# Shaping a nanobody against TnpV

The site on the TnpV protein of *Agathobacter rectalis* posed a problem of mixed chemistry. Its mostly helical surface set leucines and isoleucines among acids, bases and amides, so a binder had to cover greasy patches without stranding the polar groups beside them. All structures and binding effects described here were predicted by computer, and none was measured in a laboratory.

Target sequence: MRELMDKGQVMTTEELKVIKMPKEEAMAYLEVEEPIKSMTRETIIEKTGLYGRRMMDYLEENQRDKMVFRMSRGLLLPEVEKRVKEAKDLMISLEKKYLKEHLNSQMDYLTTVKIRNQARMTAEEIAMNQIIYQPL

Starting nanobody: QVQLVESGGGLVRPGGSLRLSCAASGSDFDYYLMGWYRQAPGKQRELVARISSAGYTNYADSVKGRFTISRDNAKNAVYLQMNSLKPEDTAVYYCNAELYAGGYKSYWGQGTQVTVSS

Predicted starting complex, target first:
């Protein structure tokens, strides 16, 4: 036991189980170490996709110090996740509204494709500016 | 073009409540980011609350938990419910409509006075 600590840092989770540590103590130890390690820019982008990347890029250009502070405190990922979800929901709502206002049953196929593409582009522009490209 | 008219301001004692209304005229209300801003004498205009086209909200820290923004797209209306009012909430309150779609558009109402005083 002392040799493992002298050679390295803390024991692994598997080594702790061999020593028969009480469950409640082991769970608290594991929980404390896990959340802090997940707050890198790359981790946030991996979890939130393209719109998370756009938000991170916007914040880096416009509010770098505030972004870095919240990221180091583990507070940024929940905000990015919330905004990305809100932006996607808004896009769905706006796209449906645009199509309801611009499509009719007498249009040819090529015209409907153009309108559907425009609906997507317009909805994305609105959602990006209303939700993603906003200060913290 | 959008025209905005605020109403519901007045004089109220500390701890009281008011409900502001903003009536919008013009097309495409459903697409606009709507907001309430306020300006006290000698101070710059500041954001109070915003509500997206689909109803997602954002608040200034000074009003969180006390103020609620809402919208009714069928009536082209936005509301600000103000509870637990404090003297520092005294200001002219402005309705704002913003849209980015092929360009930036922003419209302001004339404002409505809110006074919180003993």
């Amino acid at each position: 036991m002392r040799e493992l600590m002298d050679k390295g840092q803390v024991m692994t989770t598997e080594e702790l189980k061999v020593i028969k540590m009480p469950k409640e103590e082991a769970m608290a130890y594991l929980e404390v170490e896990e959340p802090i390690k997940s707050m890198t820019r790359e981790t946030i982008i991996e979890k939130t996709g393209l719109y998370g990347r756009r938000m991170m890029d916007y914040l880096e250009e416009n509010q770098r110090d505030k972004m870095v502070f919240r990221m180091s405190r583990g507070l940024l990922l929940p905000e990015v996740e919330k905004r990305v979800k809100e932006a996607k929901d808004l896009m769905i709502s706006l796209e449906k509204k645009y199509l309801k206002e611009h499509l009719n049953s007498q249009m040819d196929y090529l015209t409907t494709v153009k309108i559907r593409n425009q609906a997507r582009m317009t909805a994305e522009e609105i959602a990006m500016n209303q939700i993603i490209y906003q200060p913290l | 073009q959008v025209q905005l008219v605020e109403s519901g301001g007045g004089l109220v004692r500390p701890g009281g409540s008011l409900r502001l209304s903003c009536a919008a005229s013009g097309s495409d209300f459903d697409y606009y980011l709507m907001g309430w801003y306020r300006q006290a004498p000698g101070k710059q205009r500041e954001l109070v609350a915003r509500i997206s086209s689909a109803g997602y909200t954002n608040y200034a820290d000074s009003v969180k938990g006390r103020f609620t923004i809402s919208r009714d797209n069928a009536k082209n209306a936005v509301y600000l419910q103000m509870n637990s009012l404090k003297p520092e909430d005294t200001a002219v309150y402005y309705c704002n409509a913003e849209l980015y779609a092929g360009g930036y558009k922003s419209y302001w109402g004339q404002g409505t006075q809110v006074t919180v005083s003993s």

Numbering runs sequentially along each chain rather than following an antibody scheme. Every change was made in the nanobody and compared with the parent, meaning the best design up to that step.

## S52G

S52G in CDR2 left the design about as likely to bind, by the model. Serine and glycine both only grazed target Q130, suggesting that the hydroxyl contributed little. Binder Y100 picked up packing against target E125, but the starting design remained the parent.

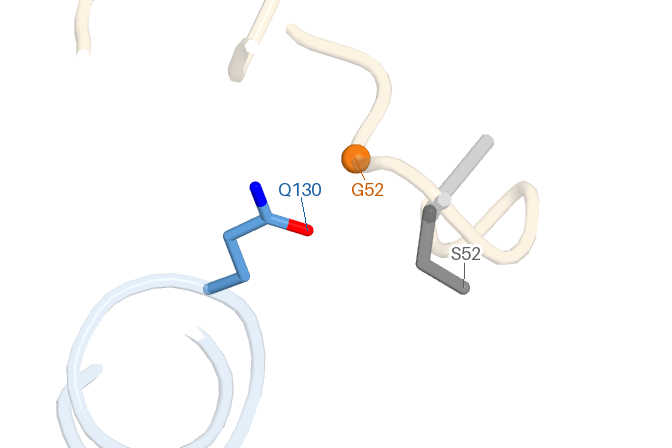
S52G beside target Q130, with the old side chain in gray, the new one in orange and target residues in blue. The close-ups each come from a single predicted structure, whose polar contacts are dashed; some don't hold up in repeat predictions, and the text doesn't count them.

## A101S

A101S in CDR3 gave neither a better nor a poorer predicted binder and was not kept. Alanine had packed against target I126, whereas the more polar serine just brushed T122 and E125. That small hydrophobic contact was apparently dispensable here.

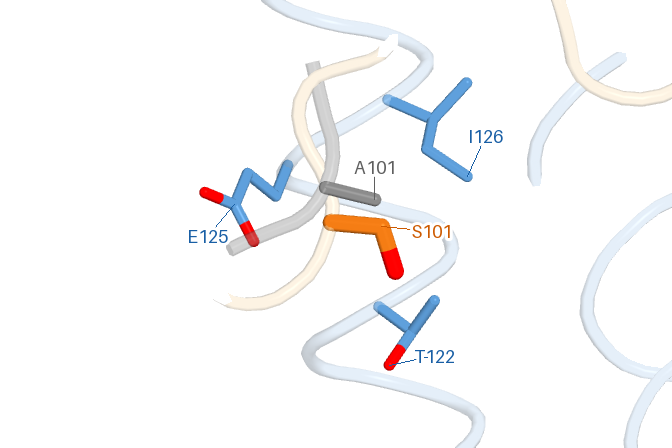
A101S with target T122, E125 and I126.

## S53Q/Y56N

The CDR2 pair S53Q/Y56N made a far poorer predicted binder, with no reliable placement on the target. S53 had hydrogen-bonded to target Q130 through both backbone and side chain, while Y56 had lain against target E86 and D89 and hydrogen-bonded to the latter. Lengthening the serine or removing the ring could each have spoiled the fit.

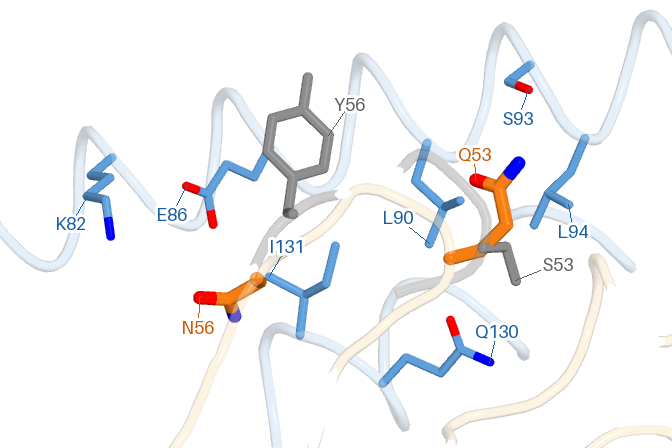
S53Q/Y56N among target residues including E86, L90 and Q130.

## A54G

With A54G in CDR2, the nanobody was more likely to bind, by the model, and this became the parent. Alanine had packed against target L90, which glycine hardly reached, while binder Y56 gained contact with target K82. Losing a methyl group, or gaining backbone freedom, may have let the loop settle more comfortably.

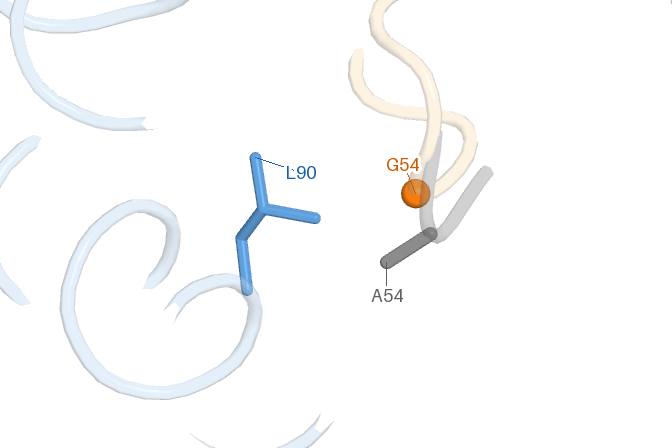
A54G next to target L90.

## Y56F/Y100R

Y56F/Y100R produced a better predicted binder, and both changes were carried forward. In CDR2, the ring at 56 still rested on target E86 and I131 but traded K82 for R83. In CDR3, arginine packed against target N129 as tyrosine had. Phenylalanine may have suited a partly nonpolar seat, and arginine the nearby acid, target E125, but neither change was tested alone.

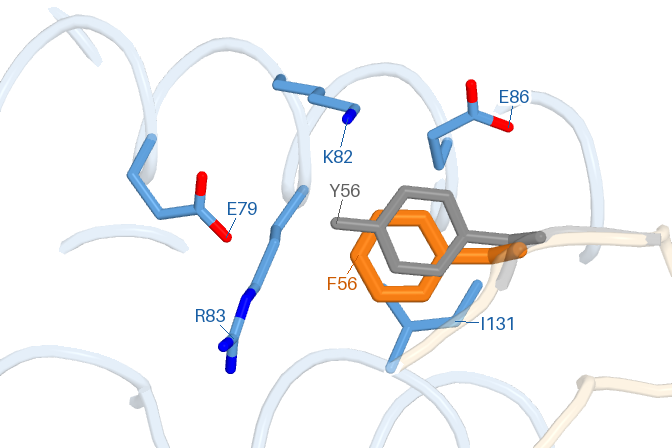
Y56F with target residues including K82, R83, E86 and I131.

## L33Q/R50S

L33Q/R50S left the design less likely to bind, by the model, so the parent stood. Glutamine at 33 in CDR1 preserved leucine's packing against target Q130. Serine at 50 in CDR2 lost arginine's hydrogen bond to target Q134 and made no lasting contact. It was probably too short, though the added polarity at 33 could also have mattered.

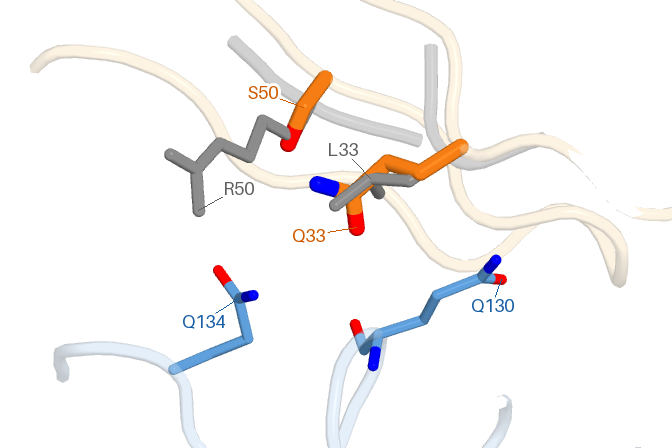
L33Q/R50S with target Q130 and Q134.

## Y31D/G102K

A far poorer predicted binder came from Y31D/G102K, which could not be positioned with confidence. Y31 in CDR1 had packed against target L94 and K97, hydrogen-bonded to E101 and bonded to Q130 through its backbone. Aspartate would remove the ring and bring negative charge near that glutamate. In CDR3, lysine might also have disturbed the backbone hydrogen bond from G102 to target E125.

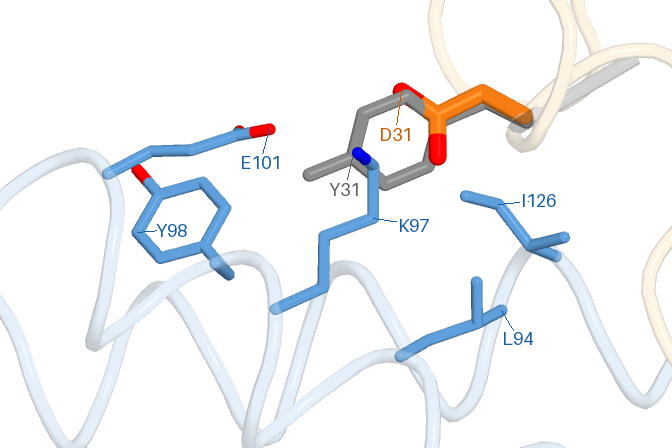
Y31D laid onto the parent's pose, near target L94, K97, Y98, E101 and I126.

## R50N/Y104L

R50N/Y104L was a better predicted binder and became the parent. Asparagine maintained the hydrogen bond to target Q134, so a compact, neutral amide could evidently stand in for arginine. Neither residue at 104 in CDR3 touched the target consistently, and binder D30 stopped packing against target K97, although their salt bridge survived. These contacts did not explain the gain.

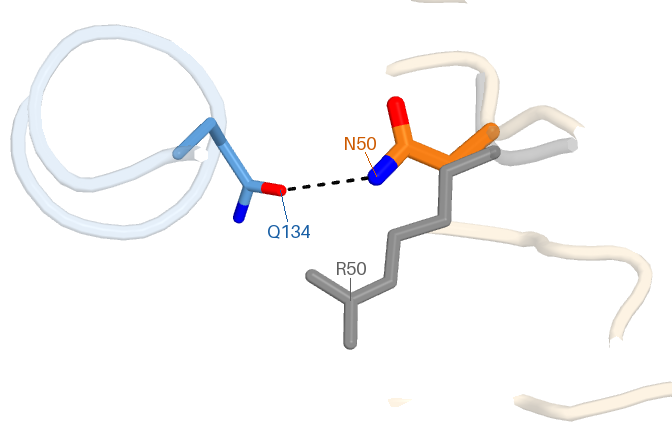
R50N beside target Q134.

## L33V/F56Y

After L33V/F56Y, the design was far less likely to bind, by the model, and had no dependable pose. In the parent, L33 lay against target Q130, and F56 covered target E86, D89, L90 and I131. Tyrosine had been workable at 56 earlier, which cast suspicion on the shorter, branched valine. However, the ring's surroundings had changed since then and might no longer have accepted a hydroxyl.

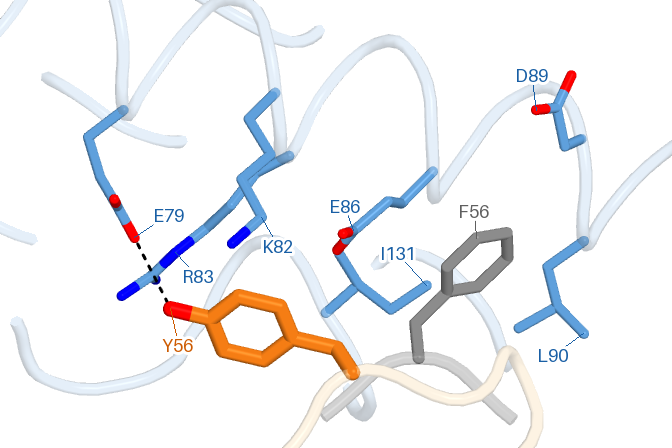
F56Y among target residues including E86, D89, L90 and I131.

## Y32A/F56P

Y32A/F56P yielded a poorer predicted binder and was dropped. Position 32 in CDR1 only skimmed target Q130 before and after, but proline at 56 retained just the E86 portion of the ring's footprint. Binder L99 and A101 also came off target I126. R100 gained packing and a salt bridge with target E125, which seemingly could not offset the lost hydrophobic coverage.

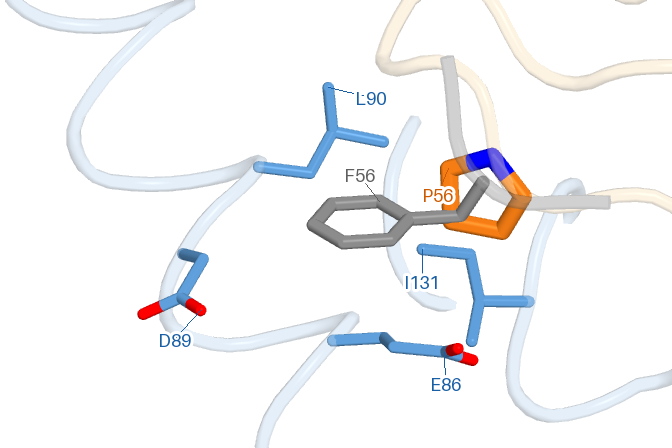
F56P with target E86, D89, L90 and I131.

## S52V

S52V alone made the nanobody far less likely to bind, by the model. Serine had sat lightly against target L90, Q130 and I131, whereas valine packed onto Q130. Binder D30 regained packing against target K97, but Y31 lost its packing on target E101, N50 its hydrogen bond to target Q134, and framework D61 its salt bridge to target K66. Since glycine had been tolerated, the likely problem was branched bulk wedging the surfaces out of register.

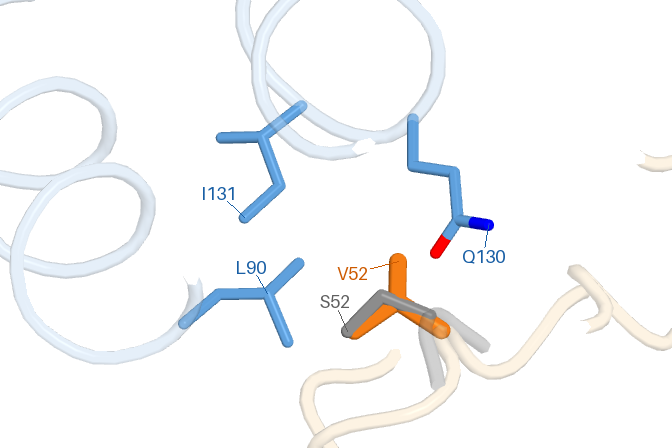
S52V with target L90, Q130 and I131.

## Y31L/S53D

Y31L/S53D was a far poorer predicted binder, and its pose moved. Both positions kept their backbone hydrogen bonds to target Q130. Leucine, however, lost tyrosine's packing on target L94, K97 and E101 and the hydrogen bond to E101, while aspartate lost serine's side-chain bond to Q130. Backbone bonding alone appeared insufficient to hold the original arrangement.

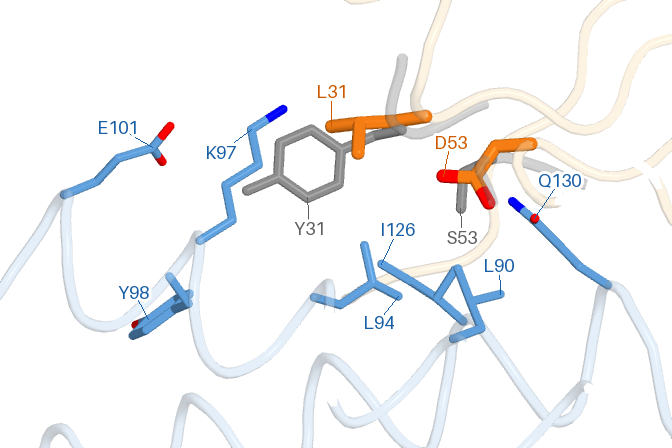
Y31L/S53D among target residues including L94, K97, E101 and Q130.

## A101V

By the model, A101V was about as likely to bind as the parent, which stayed in place. Valine preserved alanine's packing against target I126 and extended it to T122. There seemed to be room for a modest branch, but little reward for filling it.

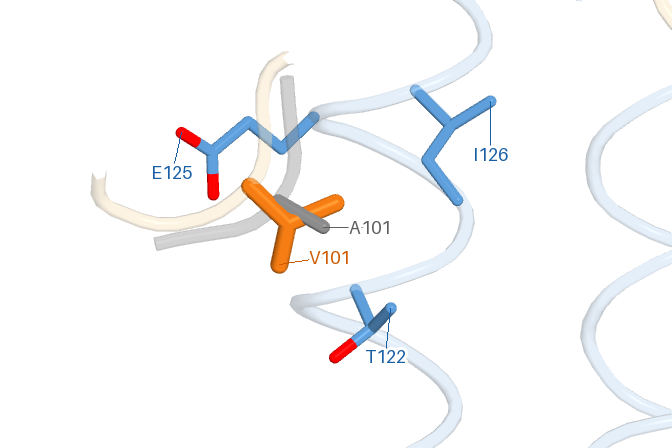
A101V with target T122, E125 and I126.

## F56L/T57N

The neighboring CDR2 changes F56L/T57N gave a poorer predicted binder. Leucine held on to target E86 and I131 but no longer covered D89 or L90, and asparagine lost threonine's faint contact with target K82. Hydrophobicity without the breadth of a ring may have been inadequate, although the change at 57 could have shared the cost.

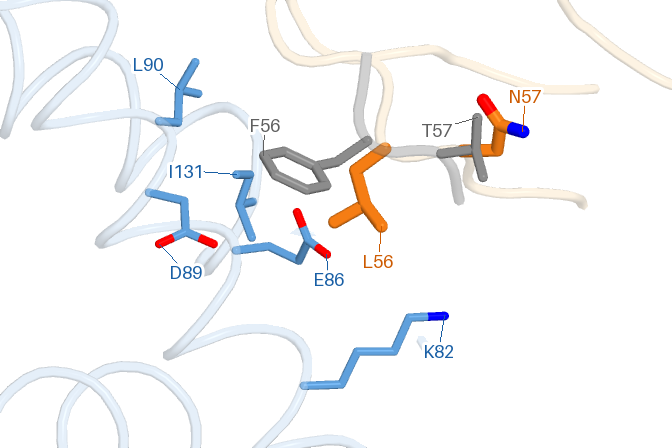
F56L/T57N with target K82, E86, D89, L90 and I131.

## Y32H/S53K

With Y32H/S53K, the design was far less likely to bind, by the model, and no trustworthy pose emerged. Y32 had only grazed target Q130, whereas S53 had hydrogen-bonded to it. A long, charged lysine plausibly could not fit the serine's place. That agreed with the other replacements at 53, though each had come with a second change.

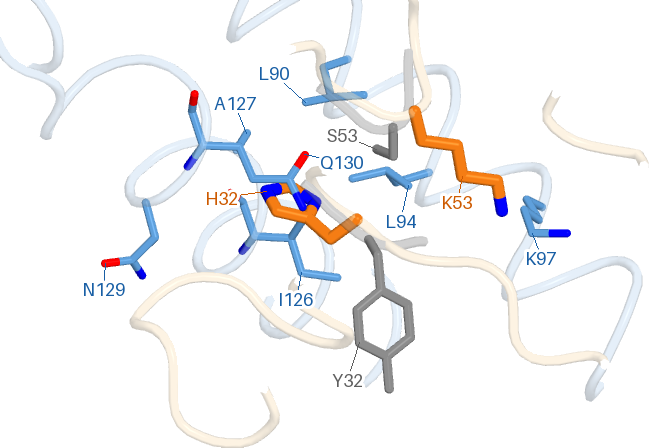
Y32H/S53K laid onto the parent's pose, near target residues including L90, L94 and Q130.

## A101F

A101F resulted in a poorer predicted binder. The ring packed against target T122 and E125 instead of alanine's partner, I126, while binder D30 recovered packing on target K97. With serine and valine both tolerated, excess size was a likelier explanation than the lost I126 contact alone.

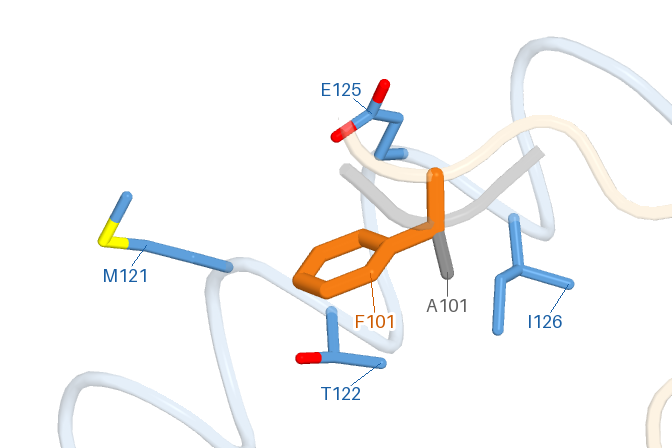
A101F with target M121, T122, E125 and I126.

## D30Q/F56H

D30Q/F56H made a far poorer predicted binder. In CDR1, neutral glutamine gave up the salt bridge to target K97 and merely brushed K97 and E101. Histidine hydrogen-bonded to target E86 and packed on E86 and I131, but lost phenylalanine's coverage of D89 and L90. The new polar bond apparently did not repay the combined losses.

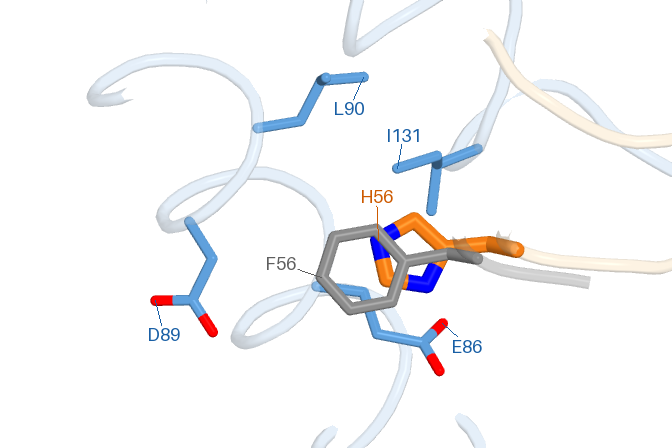
F56H with target E86, D89, L90 and I131.

## F56R/R100H

F56R/R100H was less likely to bind than the parent, by the model. Arginine at 56 formed salt bridges with target E79 and E86 and packed on R83 and I131, but it left D89 and L90 and brought its charge close to R83. Histidine at 100 kept target N129 and added packing on E125, while binder K64 approached the similarly charged target K66. Repulsion and lost nonpolar coverage may have outweighed the salt bridges.

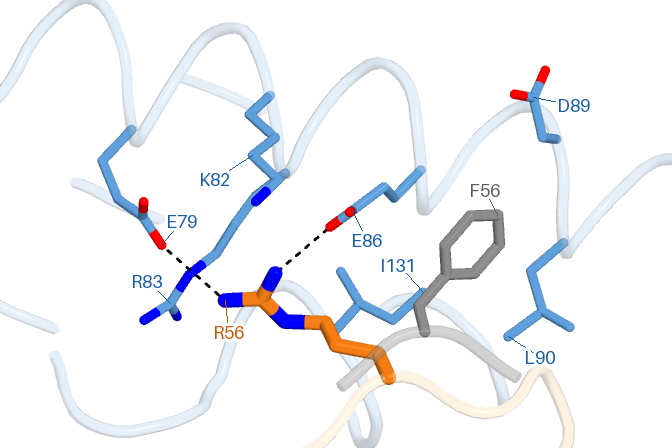
F56R among target residues including E79, R83, E86, L90 and I131.

## The final design

The best design carried R50N/A54G/Y56F/Y100R/Y104L. It was a far better predicted binder than the start, with a confidently modelled interface.

Final nanobody: QVQLVESGGGLVRPGGSLRLSCAASGSDFDYYLMGWYRQAPGKQRELVANISSGGFTNYADSVKGRFTISRDNAKNAVYLQMNSLKPEDTAVYYCNAELRAGGLKSYWGQGTQVTVSS

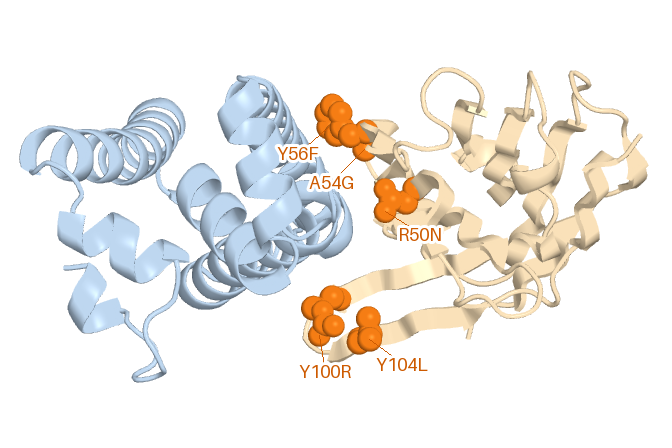
The final complex, with the target in pale blue, the binder in pale orange and side chains that differ from the start as orange spheres.

## What this target wants from a binder

The predictions favored a polar core around target Q130, with an aromatic ring on either side. Binder S53 hydrogen-bonded to that glutamine and L33 packed against it. Y31 bonded to it through the backbone while covering target L94 and K97 and hydrogen-bonding to E101. F56 spread across target E86, D89, L90 and I131.

Around that core, the favored design had an acid at 30 for target K97 and a hydrogen-bonding side chain at 50 for target Q134. Binder N58 bonded to the backbone of target P135, and framework D61 paired with target K66 and R70. In CDR3, L99 and A101 covered target I126, R100 lay against N129, and the G102 backbone bonded to E125.

Single changes gave the clearest predicted preferences: serine or glycine rather than valine at 52, glycine over alanine at 54, and a small residue rather than phenylalanine at 101. Paired changes argued, less directly, against replacing Y31, enlarging or charging S53, or trading F56 for a smaller or more polar side chain. New salt bridges did not rescue designs that gave up the modelled hydrophobic fit.